Side-chain replacements in a nanobody against a bacterial PilZ domain protein

The starting design was a 122-residue nanobody modeled against a bacterial protein containing a type IV pilus assembly PilZ domain. It met the target with all three complementarity-determining regions (CDRs) and part of its framework.

Target sequence: MDEKRGSVRWNIILPIRYMGFAKHNEGYARTKDLSTTGACVETVEKHEPGDKLNVMFEFPDVEGTVCVESEVIWQKHSQGFQEEYNYLTGLAFRRIRDCHKQCILDYVIDHHPQQLRERWWQGV

Starting nanobody: EVQLQASGGGFVQPGGSLRLSCAASGSTKLVIFIGWFRQAPGKEREFVSAIPWRGGDLSYYADSVKGRFTISRDNSKNTVYLQMNSLRAEDTATYYCAPRNVDSGAGDPDYWGQGTQVTVSS

In silico complex, binder last:
């Protein structure tokens, strides 16, 4: 199950909330990397590939919540624990609006501009 | 979707200068960088320079042009410039500008446009 990788990914740690379509799938996570098409996140709870999650971003410079529909693509048990996050979870964003993609890009520009410089031509 | 048009090429003597322009039209809201690339006949296309379209202030240069070329932008005109000084015969090439969008993969665009010819010759 390979995800086509087309979007720029940034190594950004950002706290997020998520809500599954079933109530018991609510939780907190934090990103390990982020793009406009997906994220690798650290989660407390186990998830299964195919699970649908709404991811809610609260960017510091944006009023309101940016909500993105996502699907779990993979999960693995994390080695070496930090606090309560025990799983790495790969998410694909299945529906994300351009204005929300712009929120992600603006956050990177304002808070992690070094990552824009370091990534562009290294993959060419 | 963004469209880019390169212009400003011409004939110049070694040691001379040219300024290239890359005019953007359409939507630039998801553009991260605009970059210059060049291709001489019989050679592979190579990176020349890039500038962040939004935010950042650091520009990037290939080693072969560092110190001689300067990239800049004027967002009021939706245009990126490449000032090329101390030109050499090896700078002769067709020059292209291309965007890096947040949704794009790392790699060349499918379409480069016509580019603008720079010829450095006595």
């Amino acid at each position: 199950m390979d995800e086509k990788r087309g979007s720029v990914r940034w190594n950004i740690i950002l706290p997020i909330r998520y809500m599954g379509f079933a109530k018991h799938n609510e939780g907190y996570a934090r990103t390990k990397d982020l793009s406009t098409t997906g994220a690798c996140v650290e989660t407390v709870e186990k998830h299964e590939p195919g699970d649908k999650l709404n991811v809610m971003f609260e960017f510091p410079d944006v009023e309101g919540t940016v909500c993105v529909e996502s699907e779990v693509i993979w999960q693995k048990h994390s080695q070496g624990f930090q606090e309560e996050y025990n799983y790495l979870t790969g998410l694909a964003f299945r529906r994300i609006r351009d204005c929300h993609k712009q929120c992600i890009l603006d956050y990177v520009i304002d808070h992690h501009p070094q990552q824009l410089r370091e990534r562009w031509w290294q993959g060419v | 979707e963004v469209q880019l048009q390169a212009s400003g090429g011409g004939f110049v003597q070694p040691g001379g200068s040219l300024r290239l322009s890359c005019a953007a039209s359409g939507s630039t809201k998801l553009v991260i960088f605009i970059g210059w690339f060049r291709q001489a006949p019989g050679k592979e296309r190579e990176f020349v320079s890039a500038i962040p379209w939004r935010g950042g202030d650091l520009s990037y240069y290939a080693d072969s042009v560092k110190g001689r070329f300067t990239i800049s932008r004027d967002n009021s005109k939706n245009t990126v410039y490449l000032q090329m000084n101390s030109l050499r015969a090896e700078d002769t090439a067709t020059y292209y500008c291309a965007p890096r969008n947040v949704d794009s993969g790392a790699g060349d665009p499918d379409y480069w446009g016509q580019g603008t010819q720079v010829t450095v010759s006595s």

Residues are numbered sequentially along each chain, not by an antibody convention. In CDR1, K29, L30 and I32 lay along the target helix bearing K101, Q102 and L105, while R54 of CDR2 formed a salt bridge with target D106. Binder F33, F37, F47, A50, Y60 and R100 gathered around the target's loop tryptophans, W120 and W121. In CDR3, V102 and G105 made backbone hydrogen bonds with target V8 and G6, respectively, and D103 engaged target T36 and K101. All structures and effects on binding described here were computed, and none has been checked by experiment.

Each variant was built from and compared with the best design up to that point, called the parent sequence.

The variant V31->I/R54->L/R100->I/D103->N underperformed the starting design in silico. It could not be placed reliably on the target, so its new contacts were unknown. The replacements removed the charges that had paired with target D106 and K101, a plausible cost, although no single change could be blamed.

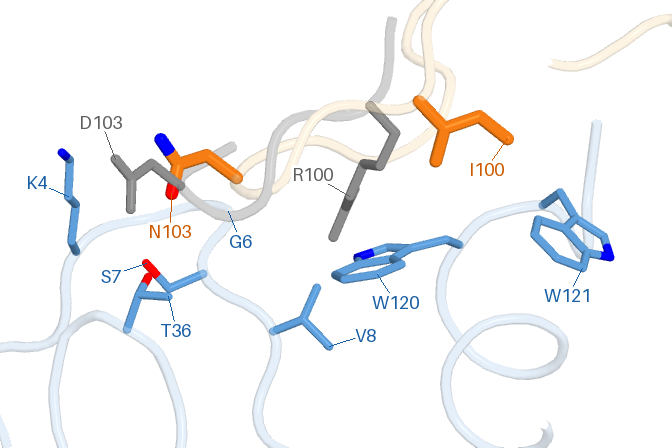
Binder replacements D103->N and R100->I, with old side chains in gray, new ones in orange and target residues, including T36, W120 and W121, in blue. Each close-up shows one of several predicted models, with close polar atoms joined by dashes; a bond that most other predictions lack is treated as absent in the text.

Predicted binding was also weaker with G55->T/P99->V/G107->I/D108->Y. The original residues had only grazed target I109, W120 and V124, and the variant had no dependable pose. Glycine permits unusual backbone angles and proline restricts them, so the replacements may have disturbed the shapes of the loops.

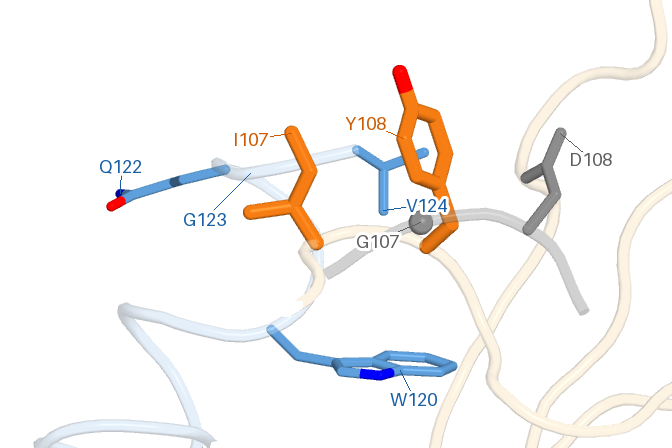
G107->I and D108->Y, laid onto the parent's pose near target W120 and V124.

The pair K29->F/R100->L came out behind in the prediction. In the parent, binder K29 had rested against target Q102, and binder R100 against target W120. Both flexible, charged side chains became hydrophobic, but the resulting model was too uncertain to show which change mattered.

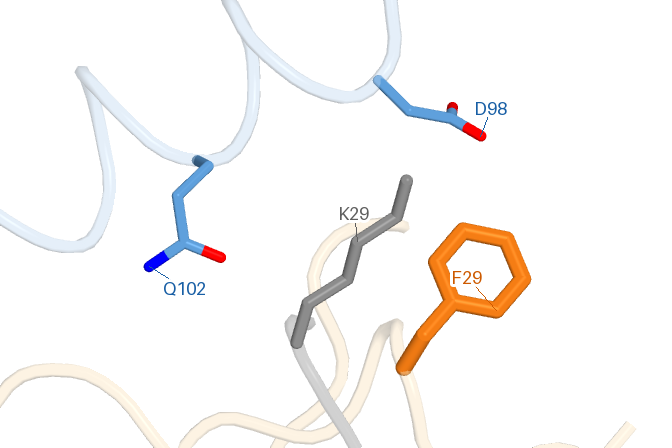
K29->F beside target D98 and Q102.

With F33->W/R54->G/R100->G/D103->S, predicted binding was weaker, and no convincing placement emerged. The variant enlarged a ring that had fitted against target L116 and W120, removed the arginine beside W120 and gave up the charges facing target D106 and K101. Any of these could have contributed.

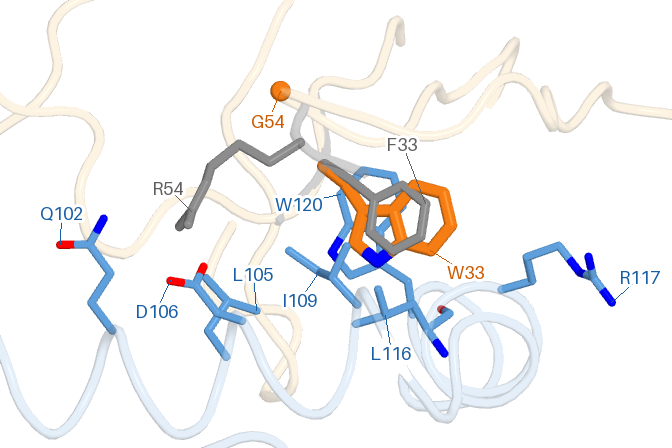
F33->W and R54->G, laid onto the parent's pose near target D106, L116 and W120.

R100->L alone outperformed the starting design in silico and became the parent sequence. Arginine had contacted target W120, whereas leucine reached both W120 and W121, suggesting that a shorter, uncharged side chain fitted more easily beside the rings. Binder F37 gained contact with target V124 and binder V102 with target L105, while binder L58 and Y60 lost target R117. Because the same leucine had been present in K29->F/R100->L, the comparison implicated phenylalanine at position 29 in that earlier setback.

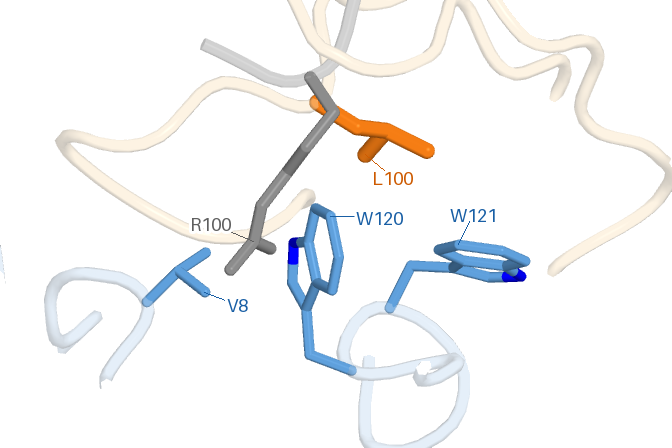
R100->L beside target V8, W120 and W121.

G105->Q underperformed the new parent in silico. Glycine had made a backbone hydrogen bond with target G6, but glutamine only brushed target R5 and G6. Losing that bond probably accounted for the decline. A side-chain replacement can break a main-chain interaction by changing the conformation that a loop prefers.

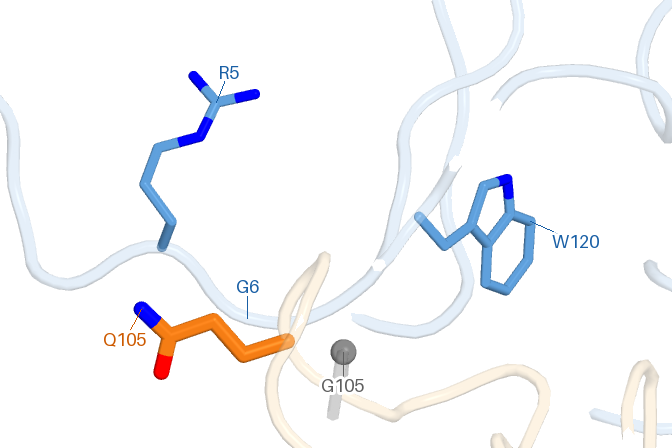
G105->Q with target R5, G6 and W120.

The variant K29->L/L100->S/D103->E/G105->Q came out ahead in the prediction, and all four replacements were carried forward. The nanobody shifted on the target. Binder L29 kept contact with target Q102 and added D98. Binder S100 gave up target W121 but stayed against W120 and hydrogen-bonded to E118, which a leucine side chain cannot do. Binder E103, one carbon longer than aspartate, preserved the bonds to target T36 and K101 and reached T37, although a backbone hydrogen bond to S7 disappeared.

Elsewhere, binder L30 gained a backbone hydrogen bond to target Q102, and binder F33 and F47 added contacts with target E118 and W120, respectively. Binder Q105 again lacked the bond to target G6. Its cost may have been offset by the other replacements or eased by the new pose, so the credit belonged to the combination.

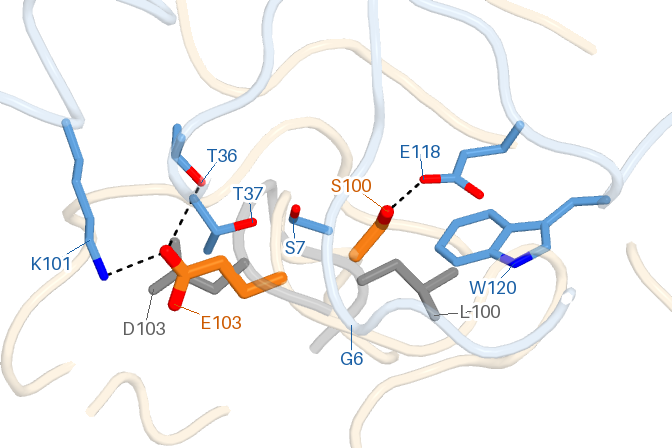
D103->E and L100->S among target T36, T37, K101, E118 and W120.

For G56->P/V102->A, predicted binding was stronger, and this variant became the parent sequence. Binder G56 had made no lasting contact, whereas the proline ring lay against target P113. Alanine at 102 surrendered valine's packing with target W10, T36 and L105 but retained the backbone hydrogen bond to V8. Binder E103 now also packed against target T36, and binder A106 against target W120. Proline may have steadied CDR2, or the smaller alanine may have let CDR3 settle, but their effects were not separated.

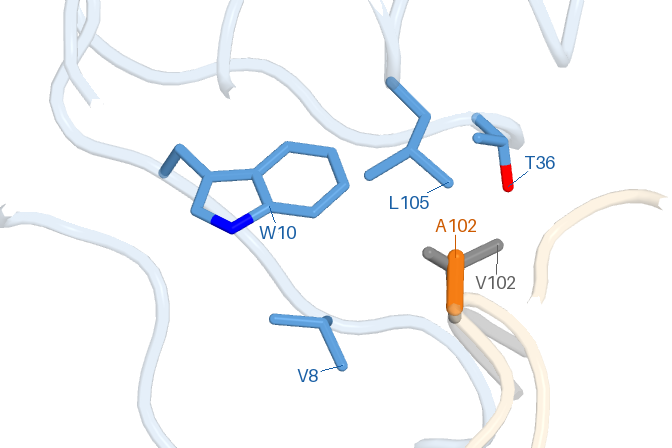
V102->A with target V8, W10, T36 and L105.

L30->F/R54->K/G55->K/S104->I fell far behind in the prediction and yielded no trustworthy pose. Binder L30 had fitted against target K101 and Q102, where a phenyl ring may have been too bulky. Lysine at 54 conserved the charge facing target D106, though not arginine's reach or hydrogen-bonding geometry. The other two positions had made only marginal contact, but could have affected loop shape.

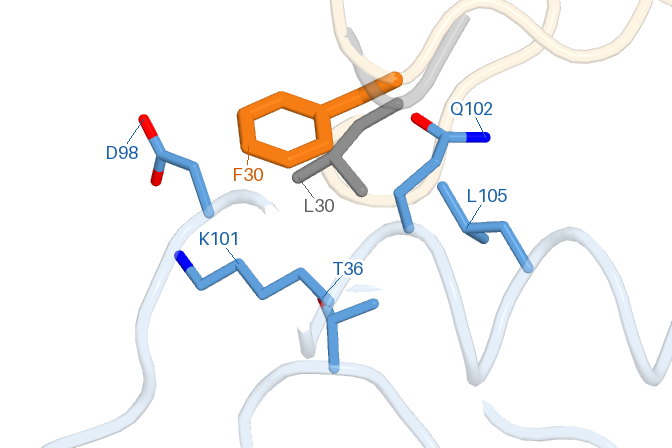
L30->F beside target K101, Q102 and L105.

Predicted binding was much weaker for T28->N/I32->P, whose placement was also uncertain. Binder T28 had no consistent partner, whereas I32 had packed against target L105 and L116. Proline was therefore the likelier cause, since it shortened a hydrophobic contact residue and constrained the CDR1 backbone, but it was not tried alone.

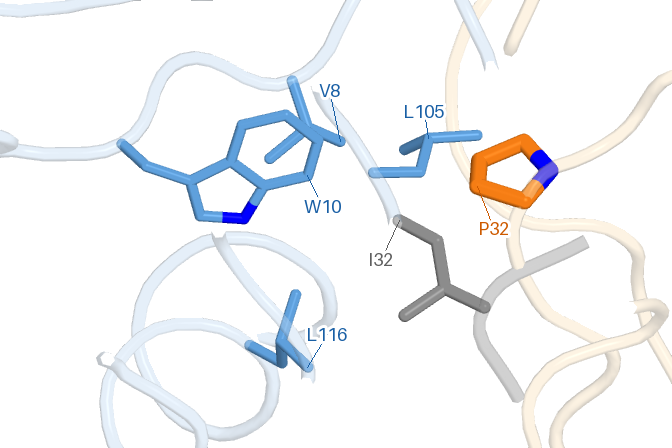
I32->P with target V8, W10, L105 and L116.

The combination L30->I/F33->Y/G35->Y/P99->H underperformed by a wide margin in silico. Binder I30 kept target K101 but lost both the packing and the backbone hydrogen bond with Q102. Binder F33 had spanned target L116, R117, E118, W120 and W121, while tyrosine retained only L116 and W121. Binder Y35 did reach the target tryptophans, but H99 found no steady partner, S100 lost target E118 and binder P56 lost target P113. The added aromatic contact seemed to come at the expense of the surrounding fit.

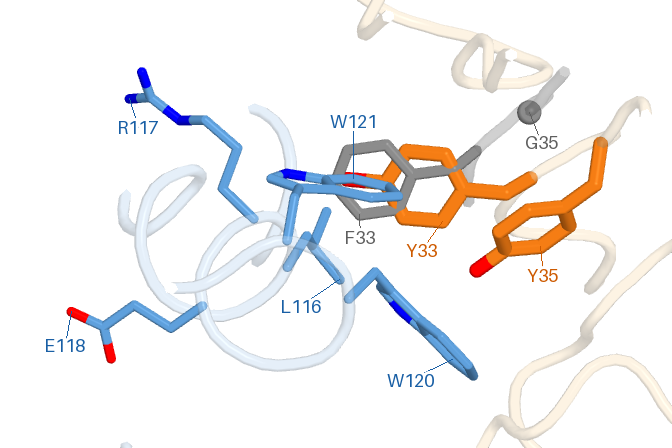
F33->Y and G35->Y beside target L116, E118, W120 and W121.

G35->W came out behind the parent in the prediction. Tryptophan packed against target W120, which glycine had scarcely reached, and binder Y60 regained target R117. However, binder F33 lost target E118 and W121, and binder S100 lost its hydrogen bond to target E118. That bond had now vanished in both variants with a large ring at 35, suggesting that bulk there displaced the target loop.

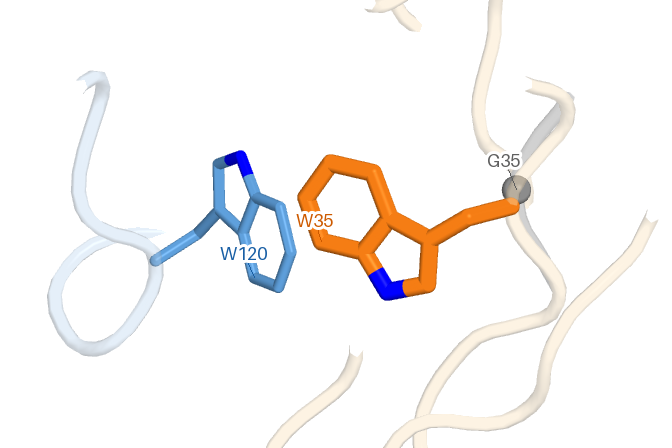
G35->W next to target W120.

With L29->V/I32->S/R54->I/E103->K, predicted binding was far weaker, and the complex could not be modeled with confidence. Binder E103 had paired with target K101, so lysine would have set like charges together in the parent's pose. The variant also removed the charge opposite target D106 and put a small polar residue where isoleucine had met target L105 and L116. These likely penalties could not be told apart.

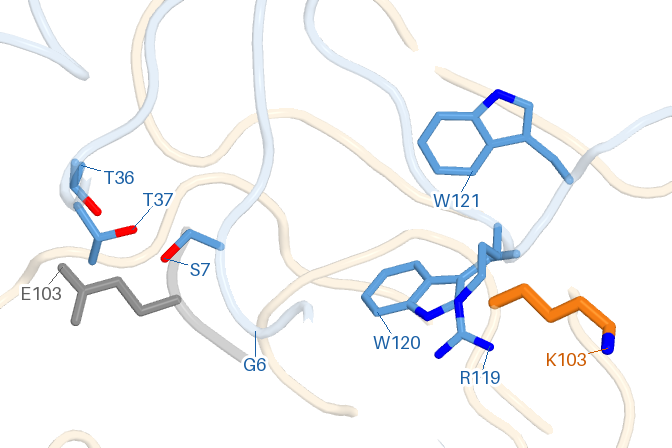
E103->K, laid onto the parent's pose near target S7, T36 and T37.

L30->T/F33->V/S100->N/A102->S greatly underperformed in silico, with no reliable pose to inspect. Threonine and valine offered less surface than the leucine and phenylalanine that had covered the target's K101–Q102 and L116–W121 regions. Reduced packing was a reasonable explanation, though the two CDR3 replacements might also have disturbed the hydrogen bonds to target E118 and V8.

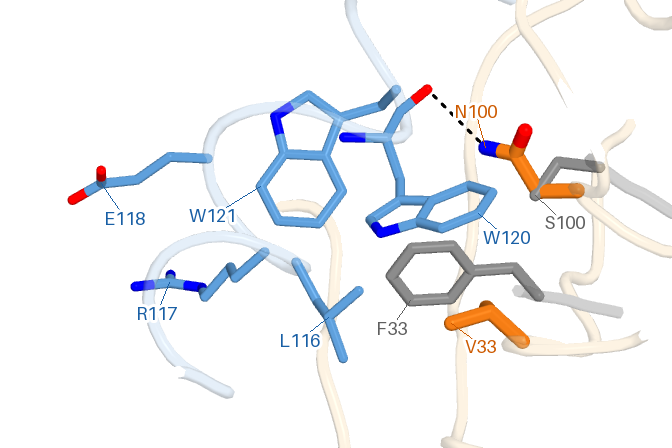
S100->N and F33->V with target L116, E118, W120 and W121.

The pair I34->N/A102->L came out far behind in the prediction. Leucine recovered the packing with target W10 and T36 that valine had once provided, but lost the backbone bond to V8 that both valine and alanine had kept. Neighboring binder E103 also lost its hold on target T36 and T37, consistent with crowding. Binder I34 had hardly touched target W120, and asparagine made no steady contact. This position usually faces the nanobody core, however, so a polar residue might have harmed the fold.

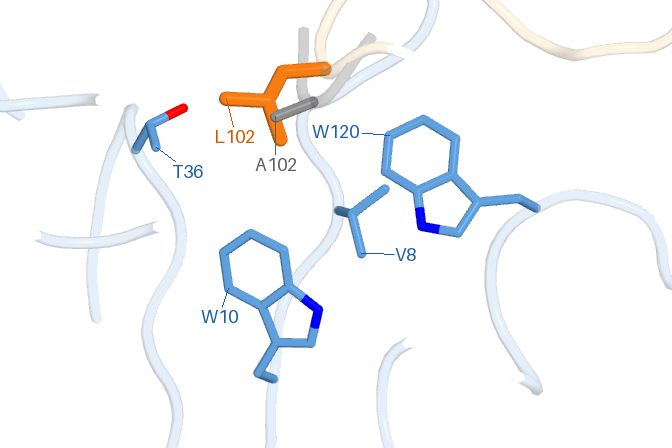
A102->L among target V8, W10, T36 and W120.

L58->I left predicted binding essentially unchanged, and the parent was retained. Leucine had touched target P113, whereas its isomer had no persistent contact, and binder L29 also lost target Q102. These particular contacts apparently contributed little.

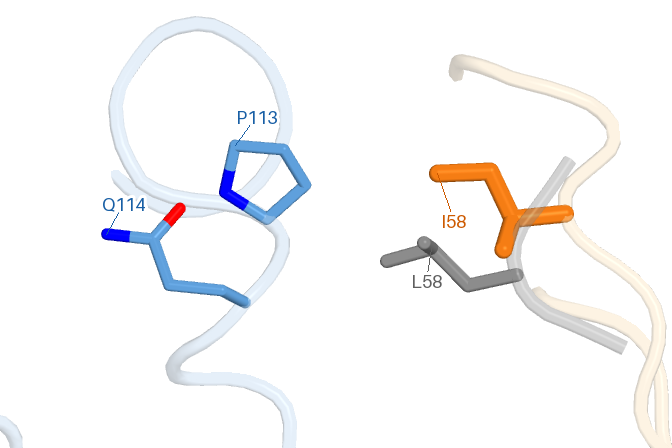
L58->I near target P113 and Q114.

A106->P came out about level with the parent in silico and was not adopted. Both residues packed against target W120, suggesting that this part of CDR3 could accommodate the ring without profiting from it.

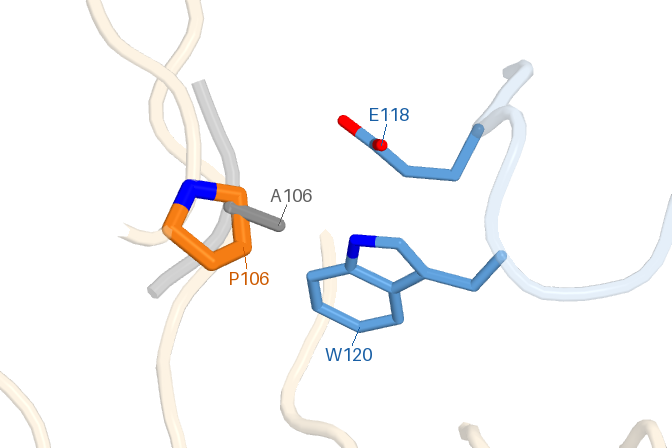
A106->P beside target E118 and W120.

The best design overall was thus the parent sequence established by G56->P/V102->A, which differed from the start by K29->L/G56->P/R100->S/V102->A/D103->E/G105->Q. Its predicted binding was far stronger than that of the starting design, and its interface was modeled with confidence. In that model, binder Q105 had found a hydrogen-bonding partner in target R119.

Final nanobody: EVQLQASGGGFVQPGGSLRLSCAASGSTLLVIFIGWFRQAPGKEREFVSAIPWRGPDLSYYADSVKGRFTISRDNSKNTVYLQMNSLRAEDTATYYCAPSNAESQAGDPDYWGQGTQVTVSS

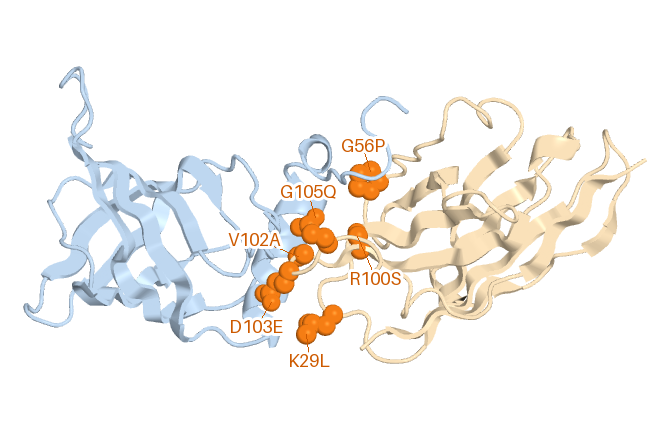
The final complex, with the target in pale blue, the binder in pale orange and side chains that differ from the start as orange spheres.

For this target, the predictions favored a hydrophobic, largely aromatic surface around W120 and W121, supplied by binder F33, F37, F47, A50 and Y60, with a small hydrogen-bonding serine at 100 facing target E118. Along the target helix, they favored aliphatic binder residues L29, L30 and I32, together with a positive R54 opposite target D106 and an acidic residue at 103 opposite target K101 and T36. The preferred design also combined proline at 56, against target P113, with a small residue at 102 that preserved the backbone bond to target V8. Most of these preferences were inferred from grouped replacements or unchanged contacts, while binder positions 58 and 106 each tolerated a modest change.

The predictions argued against phenylalanine at binder position 29 and large rings at 35. Less directly, they disfavored extra bulk at 102, reshaping the side chains at 30, 32 and 33, and removing or reversing the charges at 54 and 103. Added packing was a poor bargain when it came with the loss of the hydrogen bonds to target V8, T36 or E118.